Student: How does a binder grip a site crowded with acidic side chains that are comfortable in water, with only a few hydrophobic ones among them? That is the problem posed by this acyl carrier protein from Actinomycetota.

Its sequence is: MSELTRQEIFETIRGHLADILEIDPSKISEGSSFSEDLNADSLALIELVEAIEDEFSKGDTTFRIEDDELEDLKTMRDAVDYVVEKLGS

The starting minibinder, 94 residues long, is: SREEIRAAQAELLSLIREAARNARPEDREALTLYVDFWLAMRRFEERGTEEDFLEARRLYEEIRARYGDFARDPMMRAIYEAATRLFELRLAAQ

Predicted starting complex, target first:
């Protein structure tokens, strides 16, 4: 439980995104484009970033997605890959 | 200057993010437009094309027309002022 797998990170982000978009999590896959497949607007992306930062900022470690990295987050895979890389998994 | 533009860019996003945490349904359309403007300004700063500038200008003018003189909420007013400062800094740098 002290180490997160990629699958666990995916499931966590999917849950947050499904809540934000008010859709069934089963509609979201790694290949899902936020805008093209899920019809997320730009504010929904900001809300997802907030949820990711809140979820993965544990203890004394602050997890932060930088402003210049926001434009690179276009698909679920992008978001999951980013978190995996930042956490060192 | 570029430093002033980067600082204004960061300030605008910070205010948008703060407002988004407590967003009411009636604020969502405005906040979406501010994020679109922020992204357009970011793209112009990275790519420098006239098309990117014209899109950022279009978005700012829509913001001004819809929200400029009618914002009574202090947070939405702060966001509007931050967006205006960013756009004015970009114009001055042209």
């Amino acid at each position: 439980m002290s180490e997160l797998t990629r699958q666990e990170i995916f499931e966590t982000i999917r849950g947050h995104l499904a809540d934000i978009l008010e859709i069934d999590p089963s509609k979201i896959s790694e290949g899902s484009s936020f805008s093209e497949d899920l019809n997320a607007d730009s504010l929904a992306l900001i809300e997802l970033v907030e949820a990711i930062e809140d979820e993965f900022s544990k203890g004394d470690t602050t997890f932060r997605i930088e402003d210049d990295e926001l434009e690179d987050l276009k698909t679920m895979r992008d978001a999951v890959d980013y978190v995996v890389e930042k956490l060192g998994s | 200057s570029r430093e002033e533009i980067r600082a204004a860019q960061a300030e605008l996003l910070s205010l948008i993010r703060e407002a988004a945490r407590n967003a009411r349904p009636e604020d969502r359309e405005a906040l979406t437009l501010y994020v679109d403007f922020w992204l357009a300004m970011r793209r112009f700063e990275e790519r420098g094309t006239e098309e990117d500038f014209l899109e950022a200008r279009r978005l700012y003018e829509e913001i001004r027309a819809r929200y400029g003189d009618f914002a009574r909420d202090p947070m939405m007013r702060a966001i509007y002022e931050a967006a205006t400062r960013l756009f004015e800094l970009r114009l001055a740098a042209q």

Tutor: The binder meets that site with its first two helices. Every structure and outcome we discuss is computed, with binding inferred from scoring modelled complexes rather than measured. Each mutant is built on and compared with the best so far, the working design.

Student: What does R to I at position 42, in the binder's second helix, do?

Tutor: It ranks about the same. R42 rests against target D68, while isoleucine finds no steady partner, and binder R43 gains a salt bridge to target E71. Either the lost contact matters little or the new one offsets it. The starting sequence remains the working design.

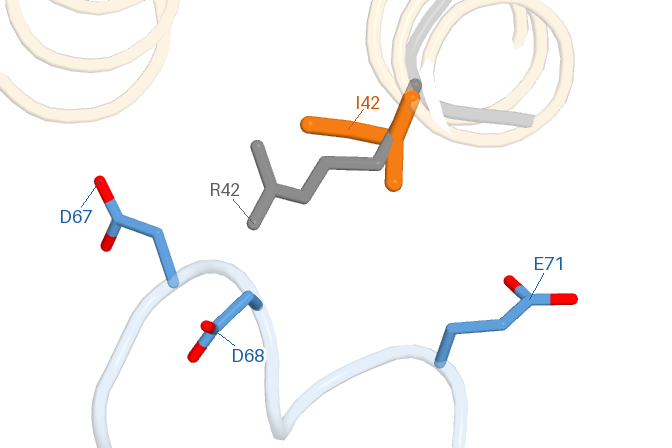
R to I at position 42, with the old side chain in gray, the new one in orange, and target D67, D68 and E71 in blue. Only one of the repeated predictions is pictured each time, with dashes for its possible hydrogen bonds; the discussion ignores those that don't recur across predictions.

Student: And R to F at position 28, on the same helix?

Tutor: Computed binding goes down. R28 forms salt bridges with target D41 and E47 while lying against L43. Phenylalanine keeps the L43 contact but cannot pair with the acids, which probably explains the drop. Binder V35 also loses touch with target L43.

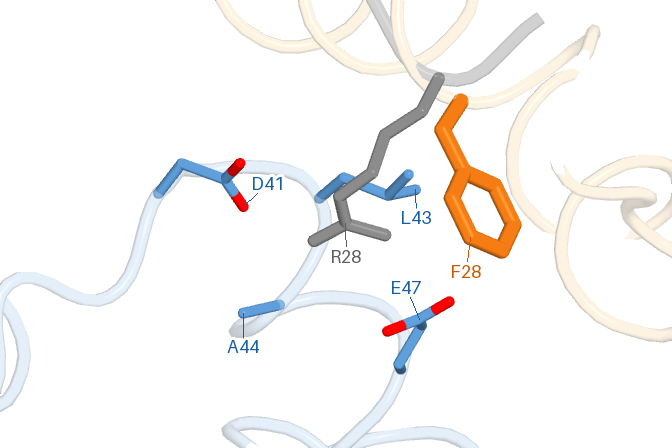
R to F at position 28, beside target D41, L43, A44 and E47.

Student: What about R to K at position 17 with R to P at position 28?

Tutor: That mutant ranks far worse, and the binder cannot be placed reliably. R17, on the first helix, normally pairs with target E50 and E53. Lysine keeps the charge with less reach, while proline removes the charge at 28 and may distort the helix. Either substitution could be responsible.

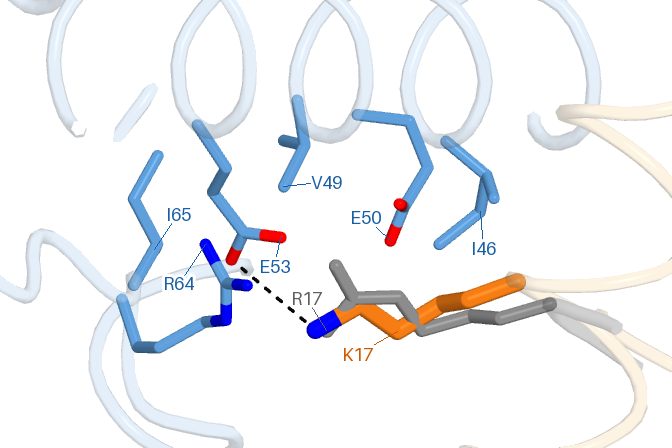
R to K at position 17, near target E50, E53 and R64.

Student: How does T to Q at position 32 fare?

Tutor: It is predicted to bind much more weakly. T32, on the second helix, sits against target D41 and makes a backbone hydrogen bond to S42. Glutamine retains only the D41 contact, and binder R28 loses its bridge to target E47, although binder R43 gains one to E71. The longer side chain may unsettle a close fit.

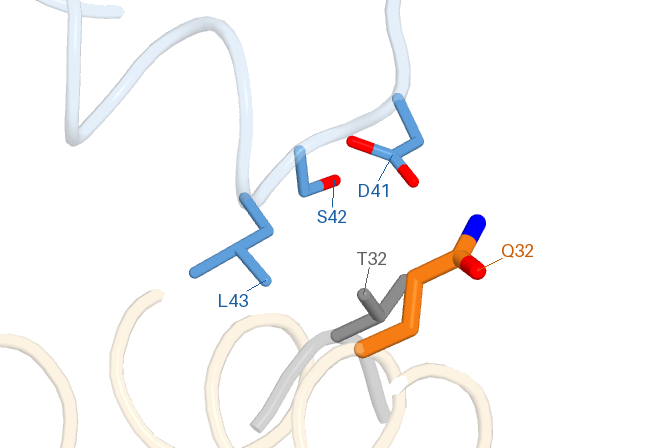
T to Q at position 32, with target D41, S42 and L43.

Student: Suppose we combine R to L at position 21 and D to L at position 36?

Tutor: Computed binding falls sharply, leaving no trustworthy arrangement to inspect. In the working design, R21 on the first helix pairs with target E50, and D36 on the second hydrogen-bonds to target S42. Leucine can do neither job, but the two losses cannot be weighed separately.

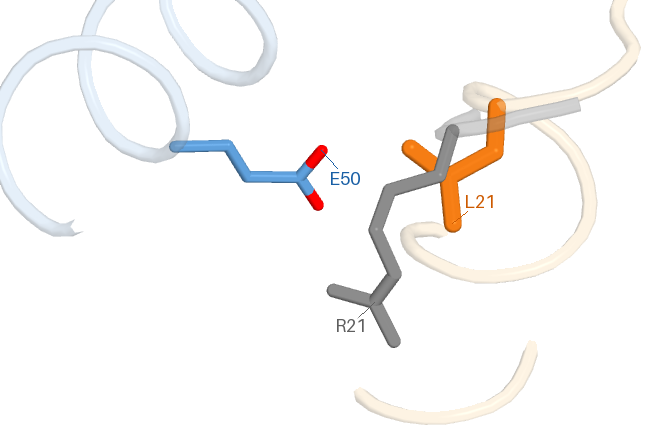
R to L at position 21, next to target E50.

Student: What happens with V to K at position 35?

Tutor: It is predicted to destabilize the complex greatly, and the binder's placement becomes uncertain. V35, on the second helix, nestles against target S42, L43 and I46. Although the target is acidic overall, this patch is largely hydrophobic, so burying a long, charged side chain here is probably costly.

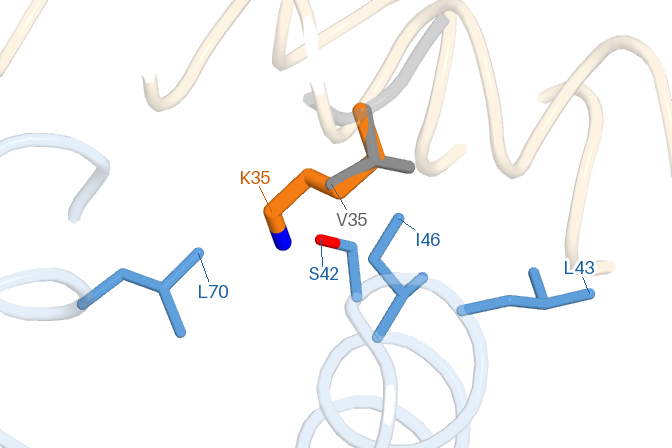
V to K at position 35, among target S42, L43, I46 and L70.

Student: And T to V at position 32?

Tutor: Computed binding goes up. Valine preserves the contact with target D41 and the backbone hydrogen bond to S42, and adds packing against L43. It has threonine's compact, branched shape, which glutamine lacks, and a methyl in place of the hydroxyl plausibly suits the neighbouring leucine. The working design now carries V32.

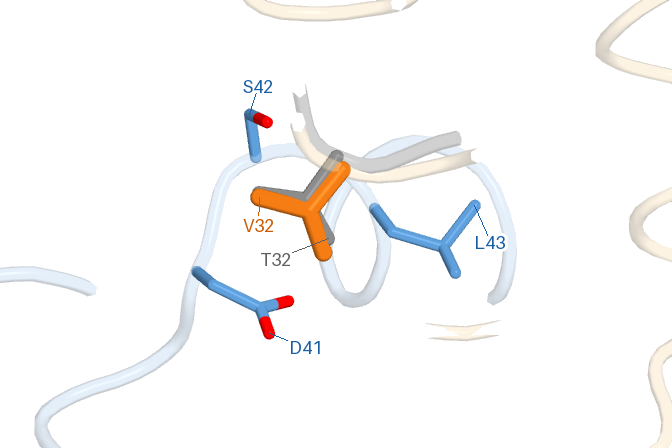
T to V at position 32, beside target D41, S42 and L43.

Student: What about R to M at position 28 with V to F at position 35?

Tutor: The pair is far inferior by the score and gives no dependable model of the complex. Methionine cannot replace arginine's salt bridges to target D41 and E47, and phenylalanine may be too bulky for valine's place against L43 and I46. Both explanations rest on the old contacts alone.

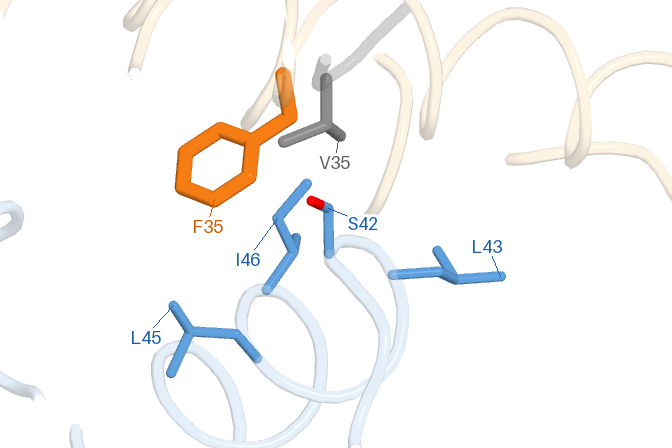
V to F at position 35, with target S42, L43, L45 and I46.

Student: How about R to M at position 21 with R to K at position 28?

Tutor: This mutant ranks worse. In the working design, R21 bridges to target E50 and D54, whereas methionine only grazes E50. K28 still leans on target L43 but pairs with neither D41 nor E47, and binder V35 loses its L43 contact. Charge alone seems insufficient to hold the bridges at 28, though either substitution may drive the decline.

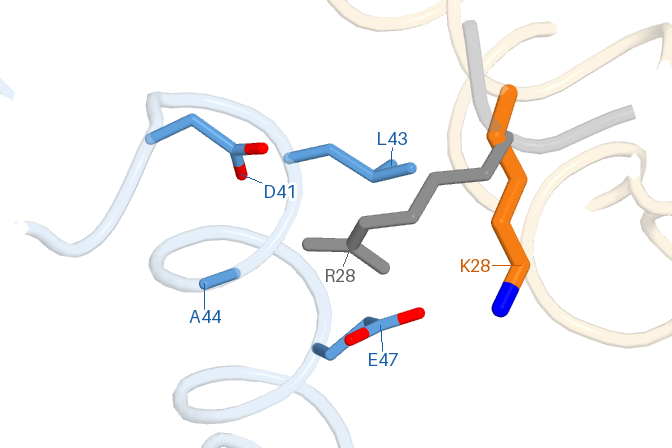
R to K at position 28, near target D41, L43, A44 and E47.

Student: What does V to Y at position 35 do?

Tutor: It sends computed binding far down. Tyrosine touches target S42 and I46 but misses L43. Binder V32 loses its backbone hydrogen bond to S42, and binder W38 its contact with target D67. Binder R17 trades packing on target E50 for a bridge to D67 and a hydrogen bond to the I65 backbone. Such scattered changes suggest that the large ring shifts the whole interface.

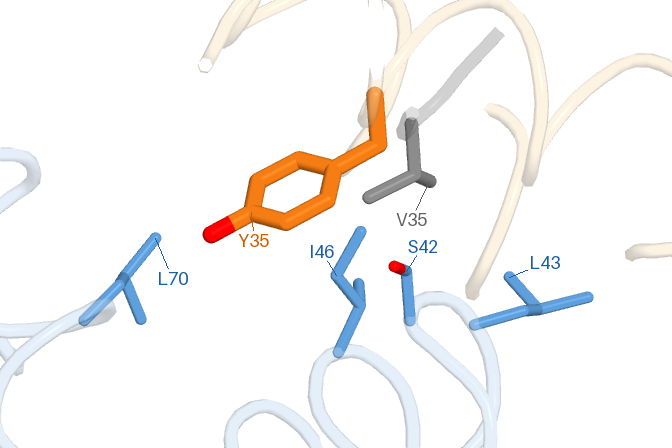
V to Y at position 35, among target S42, L43, I46 and L70.

Student: And L to H at position 13, on the first helix?

Tutor: It is predicted to bind more weakly. Like leucine, histidine lies against target D67, and it adds a hydrogen bond there, while binder R42 also picks up a D67 contact. These gains do not explain the decline.

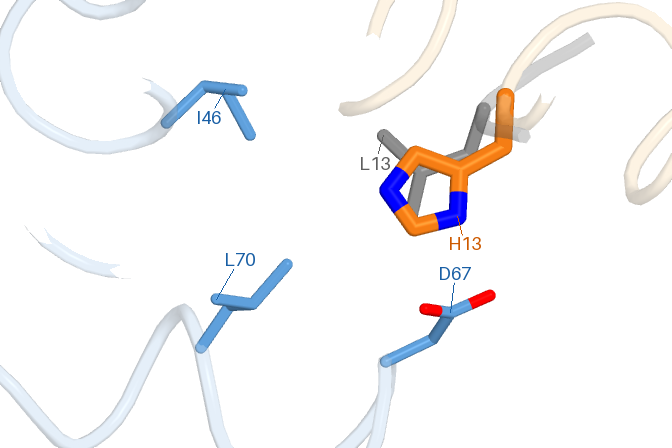
L to H at position 13, with target I46, D67 and L70.

Student: What comes of R to W at position 17 with R to N at position 21?

Tutor: Together they are predicted to destabilize the complex severely. The arginines' bridges to target E50, E53 and D54 vanish. Tryptophan lies against target I46 and E50, and asparagine scarcely reaches E50. Binder L13 and V35 also lose their respective contacts with target D67 and L43. Aromatic packing seems a poor exchange for charge pairing along this acidic stretch.

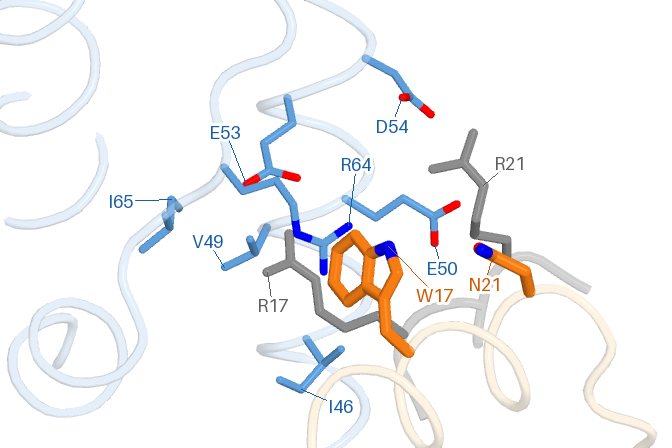
R to W at position 17 and R to N at position 21, facing target I46, E50, E53 and D54.

Student: How does R to I at position 42 do with V32 present?

Tutor: Computed binding is again essentially unchanged. The contact with target D68 goes, and isoleucine merely brushes E71, so arginine appears dispensable here. The working design stays as it is.

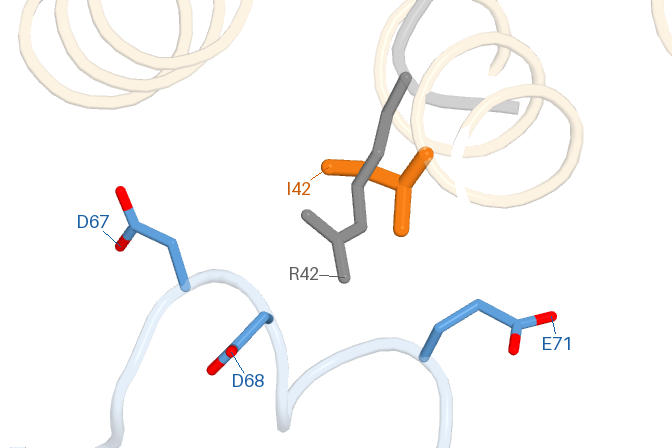
R to I at position 42, near target D67, D68 and E71.

Student: What about Y to F at position 34 with R to Q at position 42?

Tutor: That mutant is superior by the score. Neither ring at 34, on the second helix, touches the target steadily, and glutamine only skims target D68, where arginine packs. The contacts offer no explanation, and neither substitution can take the credit alone. Both join V32 in the working design.

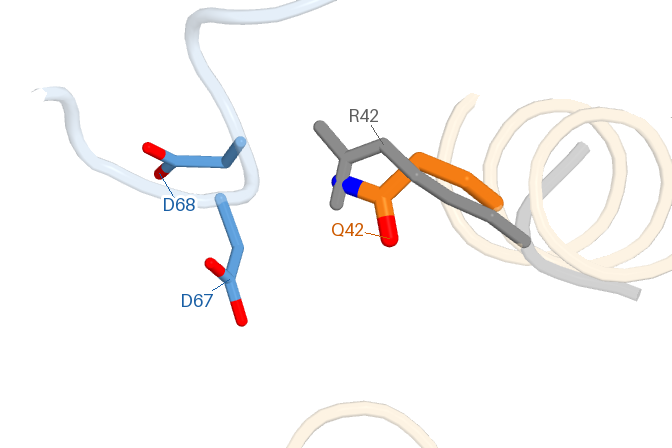
R to Q at position 42, beside target D67 and D68.

Student: And A to N at position 20 with R to K at position 43?

Tutor: The ranking hardly moves. A20, on the first helix, has only a glancing contact with target L43 and I46, while asparagine settles against L43 and hydrogen-bonds to E47. However, lysine gives up R43's packing and salt bridge with target E71, and binder R21 loses its bridge to D54. Gains and losses may cancel, and neither substitution is kept.

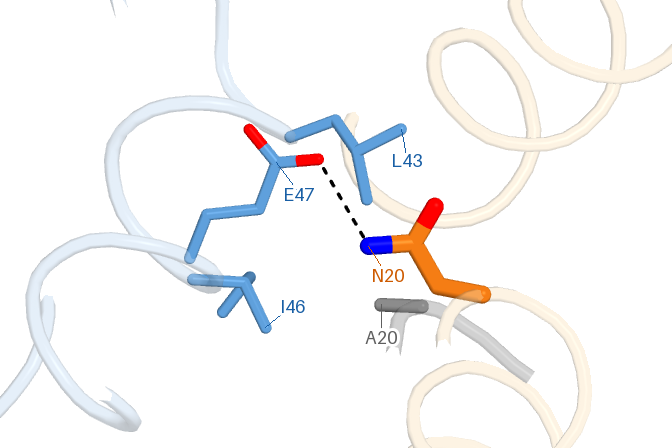
A to N at position 20, with target L43, I46 and E47.

Student: How about L to V at position 13 with R to M at position 21?

Tutor: Weaker binding is predicted. The shorter valine hardly reaches target D67, and methionine loses the bridges to E50 and D54 without finding another partner. Binder R17 gains a bridge to D67, and binder E46 no longer sits near the like-charged target E71, but that apparently fails to compensate.

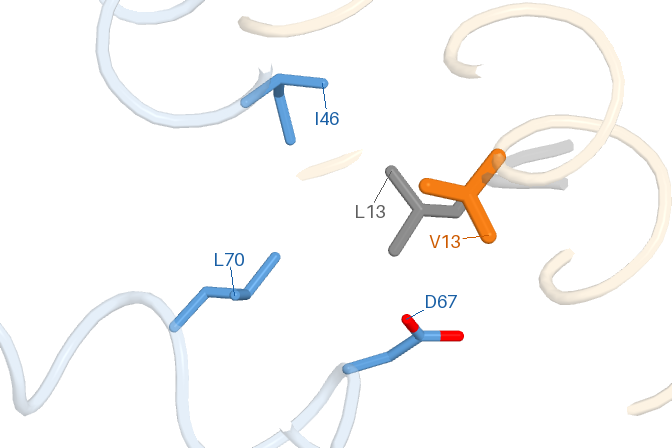
L to V at position 13, near target I46, D67 and L70.

Student: What happens with L to F at position 39 and E to K at position 46?

Tutor: The mutant is predicted to bind more tightly. Both positions lie on the second helix. Where leucine only skirts target S42 and E71, phenylalanine fits against S42, L45, L70 and E71. Lysine removes a negative charge near target E71, lies against D68 and hydrogen-bonds to its backbone. Fuller packing and relief of repulsion probably help, though their shares are unknown. Both substitutions enter the working design.

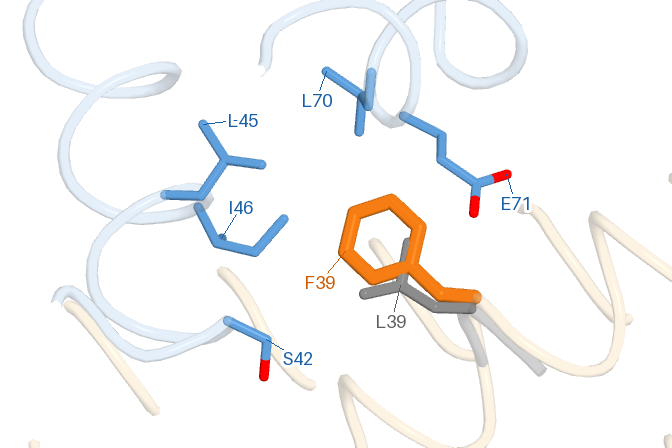
L to F at position 39, among target S42, L45, L70 and E71.

Student: Which design is best overall?

Tutor: The one carrying V32, F34, F39, Q42 and K46. It ranks far better than the start, and its interface is predicted with confidence.

Its sequence is: SREEIRAAQAELLSLIREAARNARPEDREALVLFVDFWFAMQRFEKRGTEEDFLEARRLYEEIRARYGDFARDPMMRAIYEAATRLFELRLAAQ

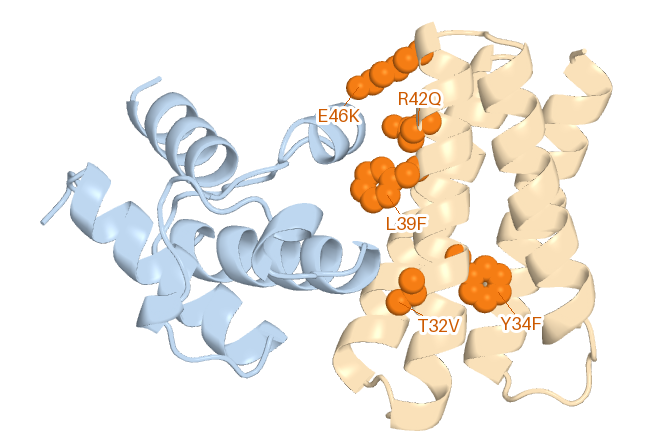
The whole final complex, with the target in pale blue, the binder in pale orange, and side chains that differ from the start as orange spheres.

Student: So what does this target want from a binder?

Tutor: The predictions favor a fitted hydrophobic centre bordered by positive charge. In the centre, binder L31, V32 and V35 gather around target L43, with small, branched side chains preferred at 32 and 35. There is room for rings at binder W38 and F39, against target L70. Binder D36 hydrogen-bonds to target S42, and binder L13 rests on D67.

Around that centre, they favor arginines at 17 and 21 for target E50 and E53, and at 28 for D41 and E47. Binder R43 and K46 meet target E71 and D68, while position 42 tolerates a neutral residue. They disfavor charge or bulk at 35, a long polar side chain at 32, histidine at 13, and giving up the salt bridges from 17, 21 and 28.